# A nanobody interface on an Aeromicrobium iron chaperone

The nanobody covers a surface of strands and adjoining loops on an iron chaperone from Aeromicrobium, where exposed tyrosines and a methionine lie among charged side chains. The structures described here are computed rather than measured, as is every judgement that a change strengthens, weakens or preserves binding.

Target sequence: MTERFETVDEYIASFPSEVQVILEEVRSTIKAAIPGSGETIRYQMPCATLGDRYLIHYAGWKKHVGLYPVPVAGADLEPEIAPLRSDTDTVKLMYDRPVPRELLARIVQFIAAKR

Starting nanobody: QVQLQESGGGLVMTGGSLRLSCAVSGRTLSEYDMAWFRQAPGKEREFVSGMMAFGGITYSADSVKDRFTISRDKTKNTVYLQMNSLKPEDTAVYYCAAKDPFIKGDEDDPSDYDYWGQGTQVTVSS

Backbone model:
Amino acid sequence: MTERFETVDEYIASFPSEVQVILEEVRSTIKAAIPGSGETIRYQMPCATLGDRYLIHYAGWKKHVGLYPVPVAGADLEPEIAPLRSDTDTVKLMYDRPVPRELLARIVQFIAAKR
Amino acid sequence: QVQLQESGGGLVMTGGSLRLSCAVSGRTLSEYDMAWFRQAPGKEREFVSGMMAFGGITYSADSVKDRFTISRDKTKNTVYLQMNSLKPEDTAVYYCAAKDPFIKGDEDDPSDYDYWGQGTQVTVSS
Repeated sequence: MTERFETVDEYIASFPSEVQVILEEVRSTIKAAIPGSGETIRYQMPCATLGDRYLIHYAGWKKHVGLYPVPVAGADLEPEIAPLRSDTDTVKLMYDRPVPRELLARIVQFIAAKR
Repeated sequence: QVQLQESGGGLVMTGGSLRLSCAVSGRTLSEYDMAWFRQAPGKEREFVSGMMAFGGITYSADSVKDRFTISRDKTKNTVYLQMNSLKPEDTAVYYCAAKDPFIKGDEDDPSDYDYWGQGTQVTVSS
């Protein structure tokens, strides 16, 4: 039976403890970057929300956290995102590297501003 | 304006397979969350399988998740539904639907989808 998650807490708890720490760091960074944001589960993964809109999803995989979507950004931000891209709208945060909290905050703020 | 056109329906024996196609025109399919719904006579339209606009993320109803697979081909601007191990209860008109991926709504609620195809009939006989 495939697990179905109703909350972000349940989702994160389903991972090994070392991955849980990383997912909580991503979660907290997004919340701090977007005051008033909410969260939900969509497509069986965490999704940050603002008002009546979805902003960004994140999910734990075997070796990384995936972020969806990360739109192509402007000249100041995109060069910093580019090394982390795996597709034109996807970013991978590898578990063997520190979570880039400042960059993640800038990404999420960029997404929220485009809303 | 986006237009959706389903094809690939037909008559198939129990246990058989079909692949449905949904050709997307007017817009690029990756601009939308895409889904398949179905409606049997006298029943409400029900969610079958969906795909997020980005990341290749999919979700299927429990009744079909081990048998049906949604996919897409960006070069052909087409969404597919591969249906395996078909049962008589899968008999329905199958619809392709699209919605704005950024507007909150349930991925399995047909009222949250803005664009629809005209449907293709799938009939599974014993």

Residues are numbered sequentially along each chain, not by an antibody scheme. Each mutant is made from, and compared with, the baseline, meaning the best design so far.

## The CDR2 and CDR3 footprint

The first mutant combines D33A, F54V and K104L. Binder D33 forms a salt bridge with target R42, F54 rests on target H57, Y68 and P69, and K104 lies along target T49 and G51 to Y54. It seems from the prediction that this mutant binds less strongly than the baseline. No reliable pose emerges, and the loss cannot be assigned to one substitution.

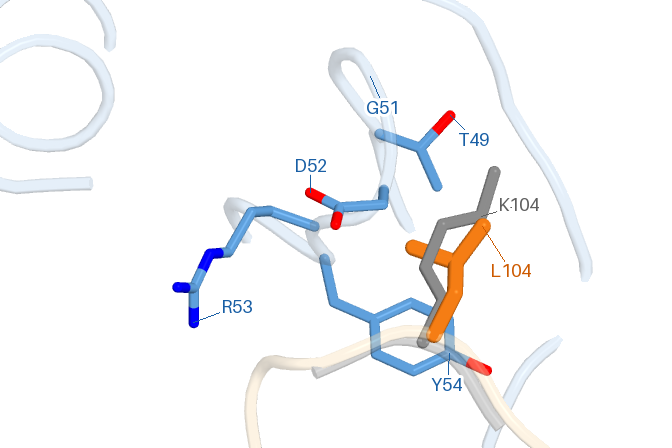
K104L beside target T49, D52, R53 and Y54, with the old side chain gray, the new one orange and target residues blue. These views use one predicted model apiece and draw its polar contacts as dashes; only those that persist from model to model count as bonds in the text.

D100T, F102L and G105E all fall in CDR3. D100 grazes target R53, the backbones of F102 and G105 hydrogen-bond to target Y54, and F102 also meets target P69. In this model, the substitutions appear to leave the nanobody worse at binding. Its placement is uncertain, but the backbone pairing may be disturbed.

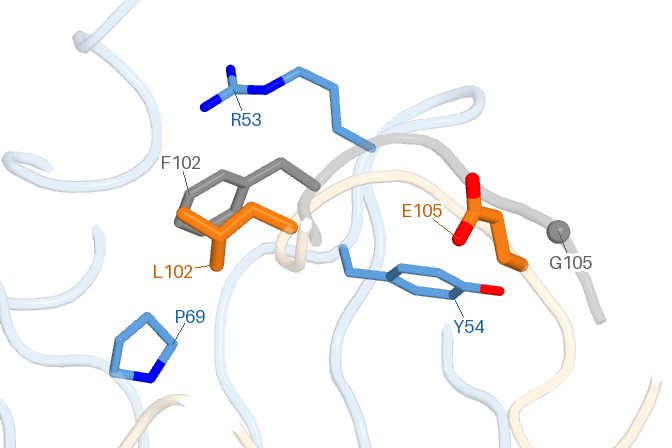
F102L and G105E near target R53, Y54 and P69.

P101R and E107V replace a proline whose backbone bonds to target R42 and a glutamate lying against target Y43. With this pair, predicted binding gets much worse. No dependable contacts are available, though adding a positive charge and removing a negative one near target R42 is plausibly unfavorable.

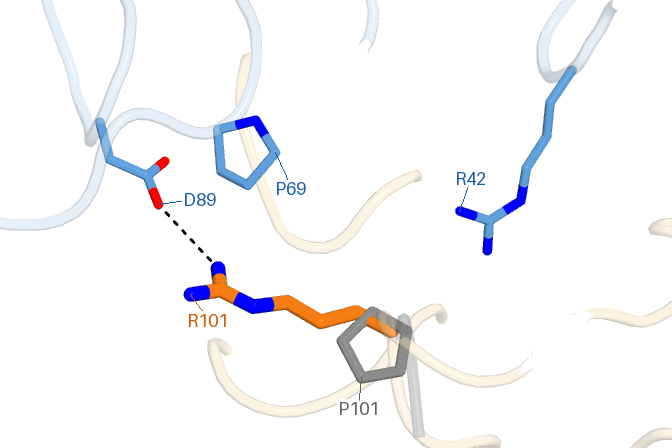
P101R with target R42, P69 and D89.

F54L and F102I exchange the two phenylalanines touching target P69 for aliphatic residues. The modelled mutant seems to bind far less strongly than the baseline. Its pose is unresolved, but both replacements are hydrophobic, which suggests that size or shape matters at one or both sites.

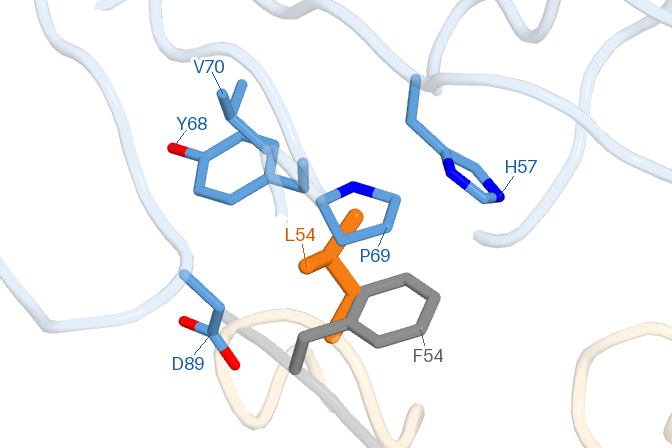
F54L, laid onto the earlier design's pose, near target H57, Y68 and P69.

## Around target R42 and the tyrosines

F54Y and F102W enlarge those same rings, while K99S removes a positive charge close to target R42. The model indicates that these substitutions leave the nanobody worse at binding, with no trustworthy pose. Any relief of repulsion may be outweighed by a poorer fit of the rings.

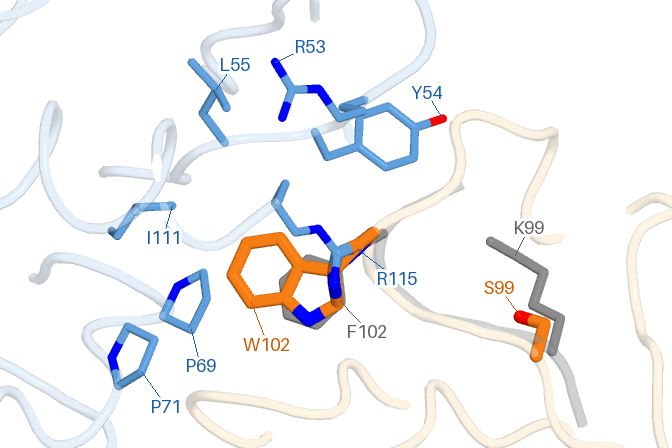
F102W and K99S with target R53, Y54, P69 and R115.

G50L, G55L and G105F add bulk to three glycines. G50 brushes target Y43, G55 brushes target Y68, D89 and T90, and G105 bonds to target Y54. Here, computed binding falls sharply. The complex is poorly defined, and crowding or lost backbone freedom could be responsible.

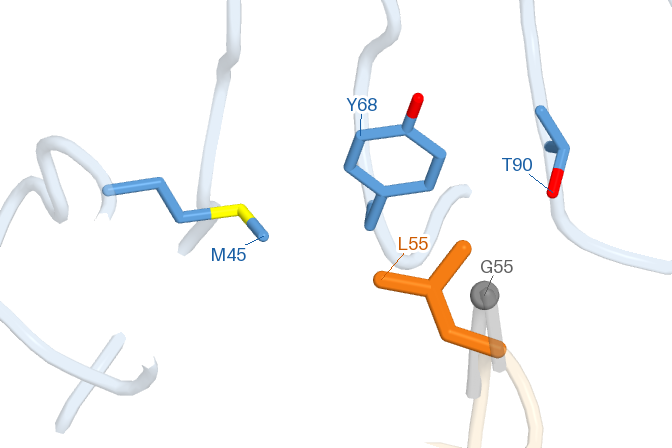
G55L near target M45, Y68 and T90.

D33K reverses the charge paired with target R42, and M52H replaces a methionine nestled against target Y43, M45 and H57. This mutant is predicted to bind less strongly than the baseline. Without a credible pose, charge repulsion and lost hydrophobic packing remain conjectures.

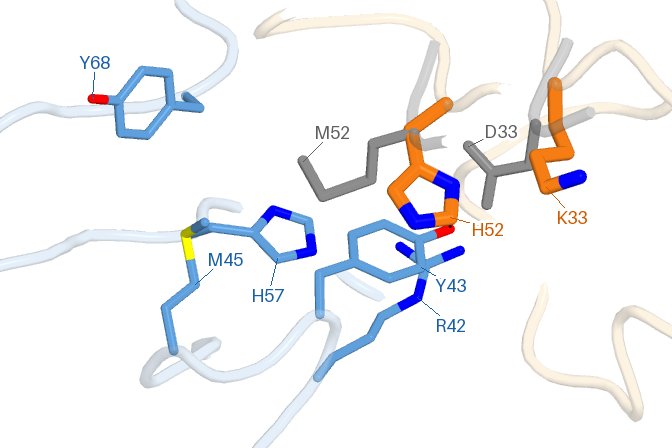
M52H and D33K with target R42, Y43, M45 and H57.

Y59L and K104L replace a tyrosine resting on target Y43 and the lysine that runs along target T49, D52, R53 and Y54 and bonds to the target G51 backbone. In this model, the pair appears to leave the nanobody far better at binding, and it becomes the baseline. L59 still meets target Y43. L104 gives up target T49 and G51 but keeps its other packing and its backbone bond to target D52. Nonpolar packing may suffice at both sites, although neither substitution is isolated. K104L also occurs in the first mutant, so the loss there probably stems from its companions.

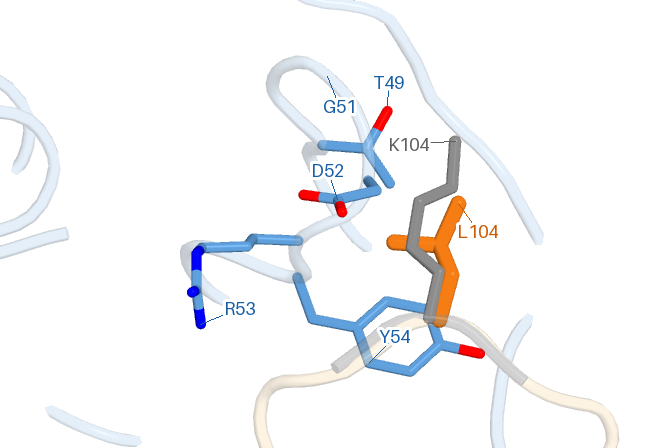
K104L with target T49, G51, D52, R53 and Y54.

P101N, F102S and L104A alter the CDR3 segment that bonds to target R42, Y54 and D52, where F102 also touches target P69 and R115. When it comes to this trio, predicted binding gets much worse. N101 loses the bond to target R42, S102 trades its packing for a hydrogen bond to target R53, and A104 packs against target Y54 alone. The backbone bonds to target D52 and Y54 survive, suggesting that they are insufficient by themselves.

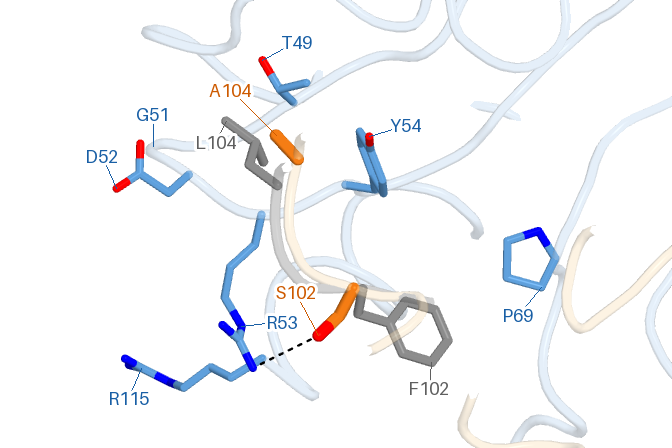
L104A and F102S near target D52, R53, Y54, P69 and R115.

## The edge at target Y68 and its CDR3 counterparts

F54V, G55S and E107P come next. F54 contacts target H57, Y68, P69 and D89, G55 skims target Y68, and E107 lies on target Y43 and bonds to its backbone. It seems from the model that this mutant binds far less strongly than the baseline. It cannot be placed reliably, but the missing ring or a proline constraint in CDR3 may contribute.

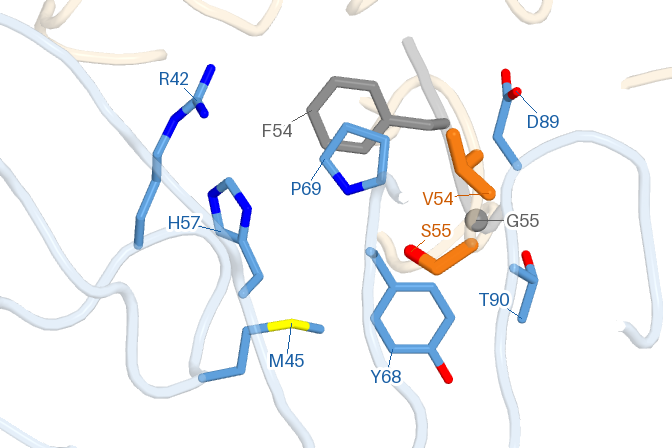
F54V and G55S beside target H57, Y68, P69 and D89.

D33G removes the salt bridge to target R42, while G55H adds a ring where glycine only skims target Y68 and D89. The pair appears to leave the modelled nanobody much worse at binding. H55 reaches both residues, and binder E107 gains a salt bridge to target R42. However, G33 makes no stable contact, and binder F54 leaves target H57 and Y68. The gains apparently fail to offset the losses.

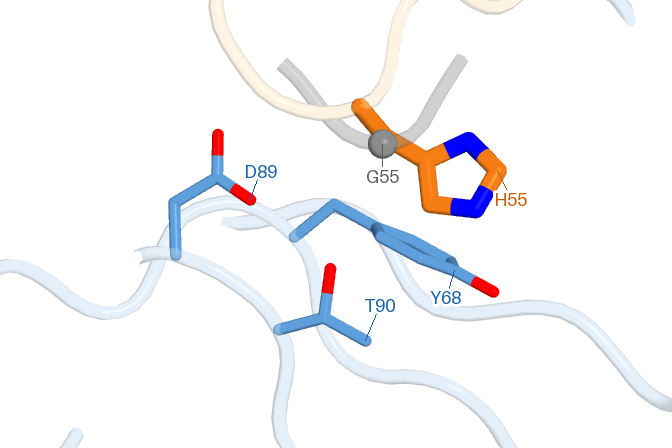
G55H with target Y68, D89 and T90.

G55N, L104I and G105S change the glycine near target Y68, the leucine along target D52 to Y54, and the glycine bonded to target Y54. With these substitutions, predicted binding gets better, and the mutant becomes the baseline. N55 settles on target Y68, I104 adds target T49, and S105 preserves the backbone bond. Binder E107 joins D33 in pairing with target R42, although binder F54 again leaves target H57 and Y68. Modest side chains may fill spare room, but no single one can take the credit.

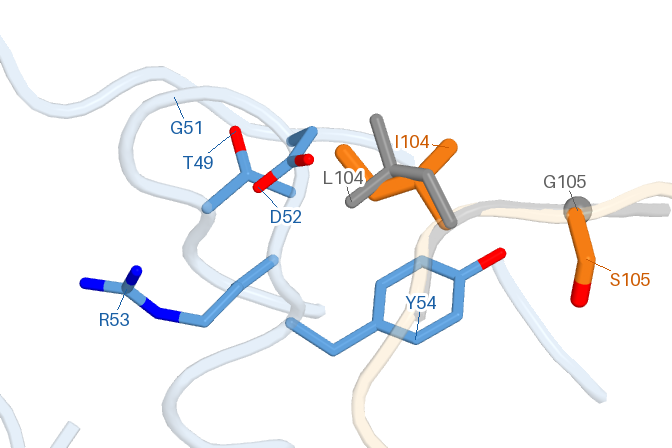
L104I and G105S along target T49, D52, R53 and Y54.

## The patch at target M45 and W61

I57L, P101Y and D108E alter residues that touch, respectively, target M45 and W61, target R42, and target M1. This mutant is expected to bind far less strongly than the baseline. L57 loses target W61, and E108 has no lasting contact. Y101 keeps its backbone bond and reaches target P69, which binder F102 relinquishes, so the added ring may displace useful packing.

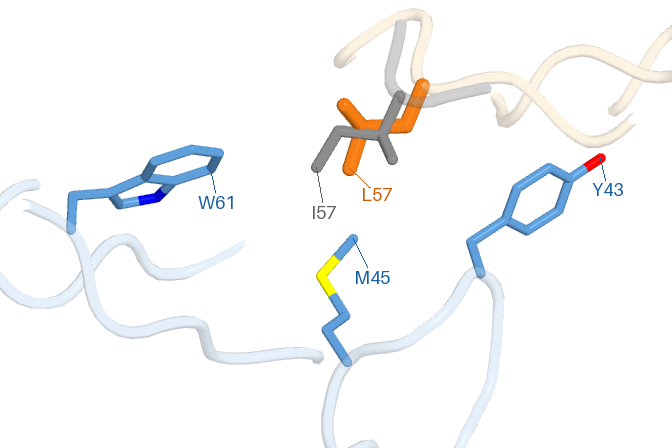
I57L near target Y43, M45 and W61.

I57L is next combined with L59F and I103N. I57 spans target M45 and W61, L59 meets target M1, Y43 and Q44, and I103 lightly touches target D52 to Y54. In this model, the combination appears to leave the nanobody much worse at binding. L57 again loses target W61, and F59 retains only target Y43. Binder N103 and D100 make new polar contacts with target R53, which seemingly cannot replace that packing.

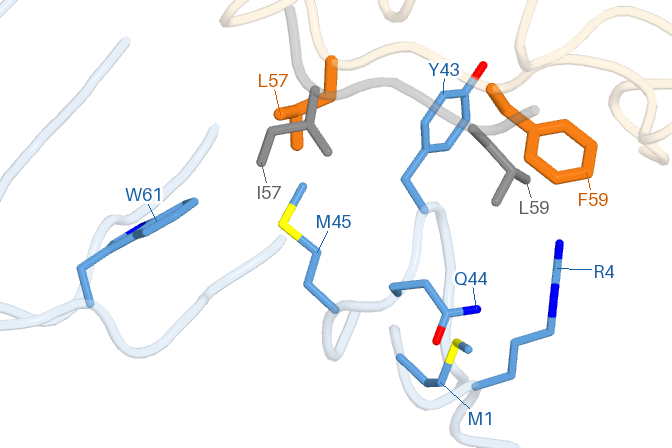
L59F and I57L with target M1, Y43, Q44, M45 and W61.

F54D, I57P and F102M replace both rings on target P69 and the isoleucine on target M45 and W61. For this set, computed binding gets much worse. P57 keeps both contacts, but M102 loses target P69, binder N55 leaves target Y68, and D54 sits close to target D89. Repulsion between the acids and reduced packing are likely contributors.

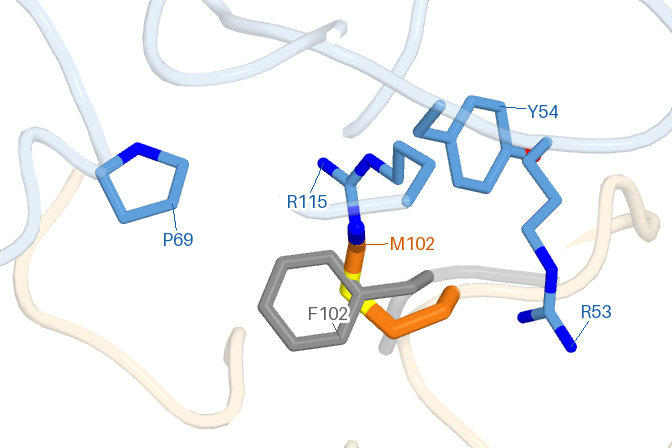
F102M beside target R53, Y54, P69 and R115.

## The interface as a whole

The best design carries G55N, Y59L, K104I and G105S. It is predicted to bind far better than the starting nanobody, with a confidently modelled interface.

Final sequence: QVQLQESGGGLVMTGGSLRLSCAVSGRTLSEYDMAWFRQAPGKEREFVSGMMAFNGITLSADSVKDRFTISRDKTKNTVYLQMNSLKPEDTAVYYCAAKDPFIISDEDDPSDYDYWGQGTQVTVSS

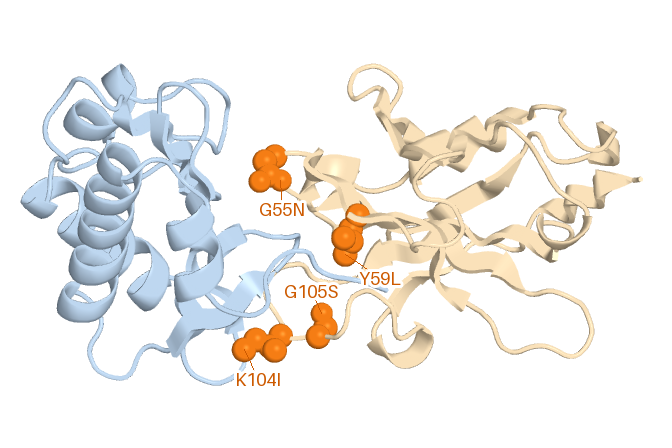
The whole final complex, with the target pale blue, the binder pale orange and side chains that differ from the start as orange spheres.

Because every mutant combines substitutions, preferences at single positions are inferences. The predictions favor acidic binder residues at 33 and 107 facing target R42, and a CDR3 backbone that bonds to target R42, D52 and Y54, with proline retained at 101. For packing, they favor phenylalanine at binder positions 54 and 102 on target P69, methionine at 52 and isoleucine at 57 around target M45, leucine at 59 on target Y43, and isoleucine or leucine at 104 along target Y54. Small polar side chains are accommodated at binder positions 55 and 105.

The predictions disfavor combinations that remove the acids, replace either phenylalanine, put bulky residues in place of the interface glycines, or bring a negative charge beside target D89. On this surface, new polar contacts do not appear to repay the loss of well-fitted hydrophobic packing.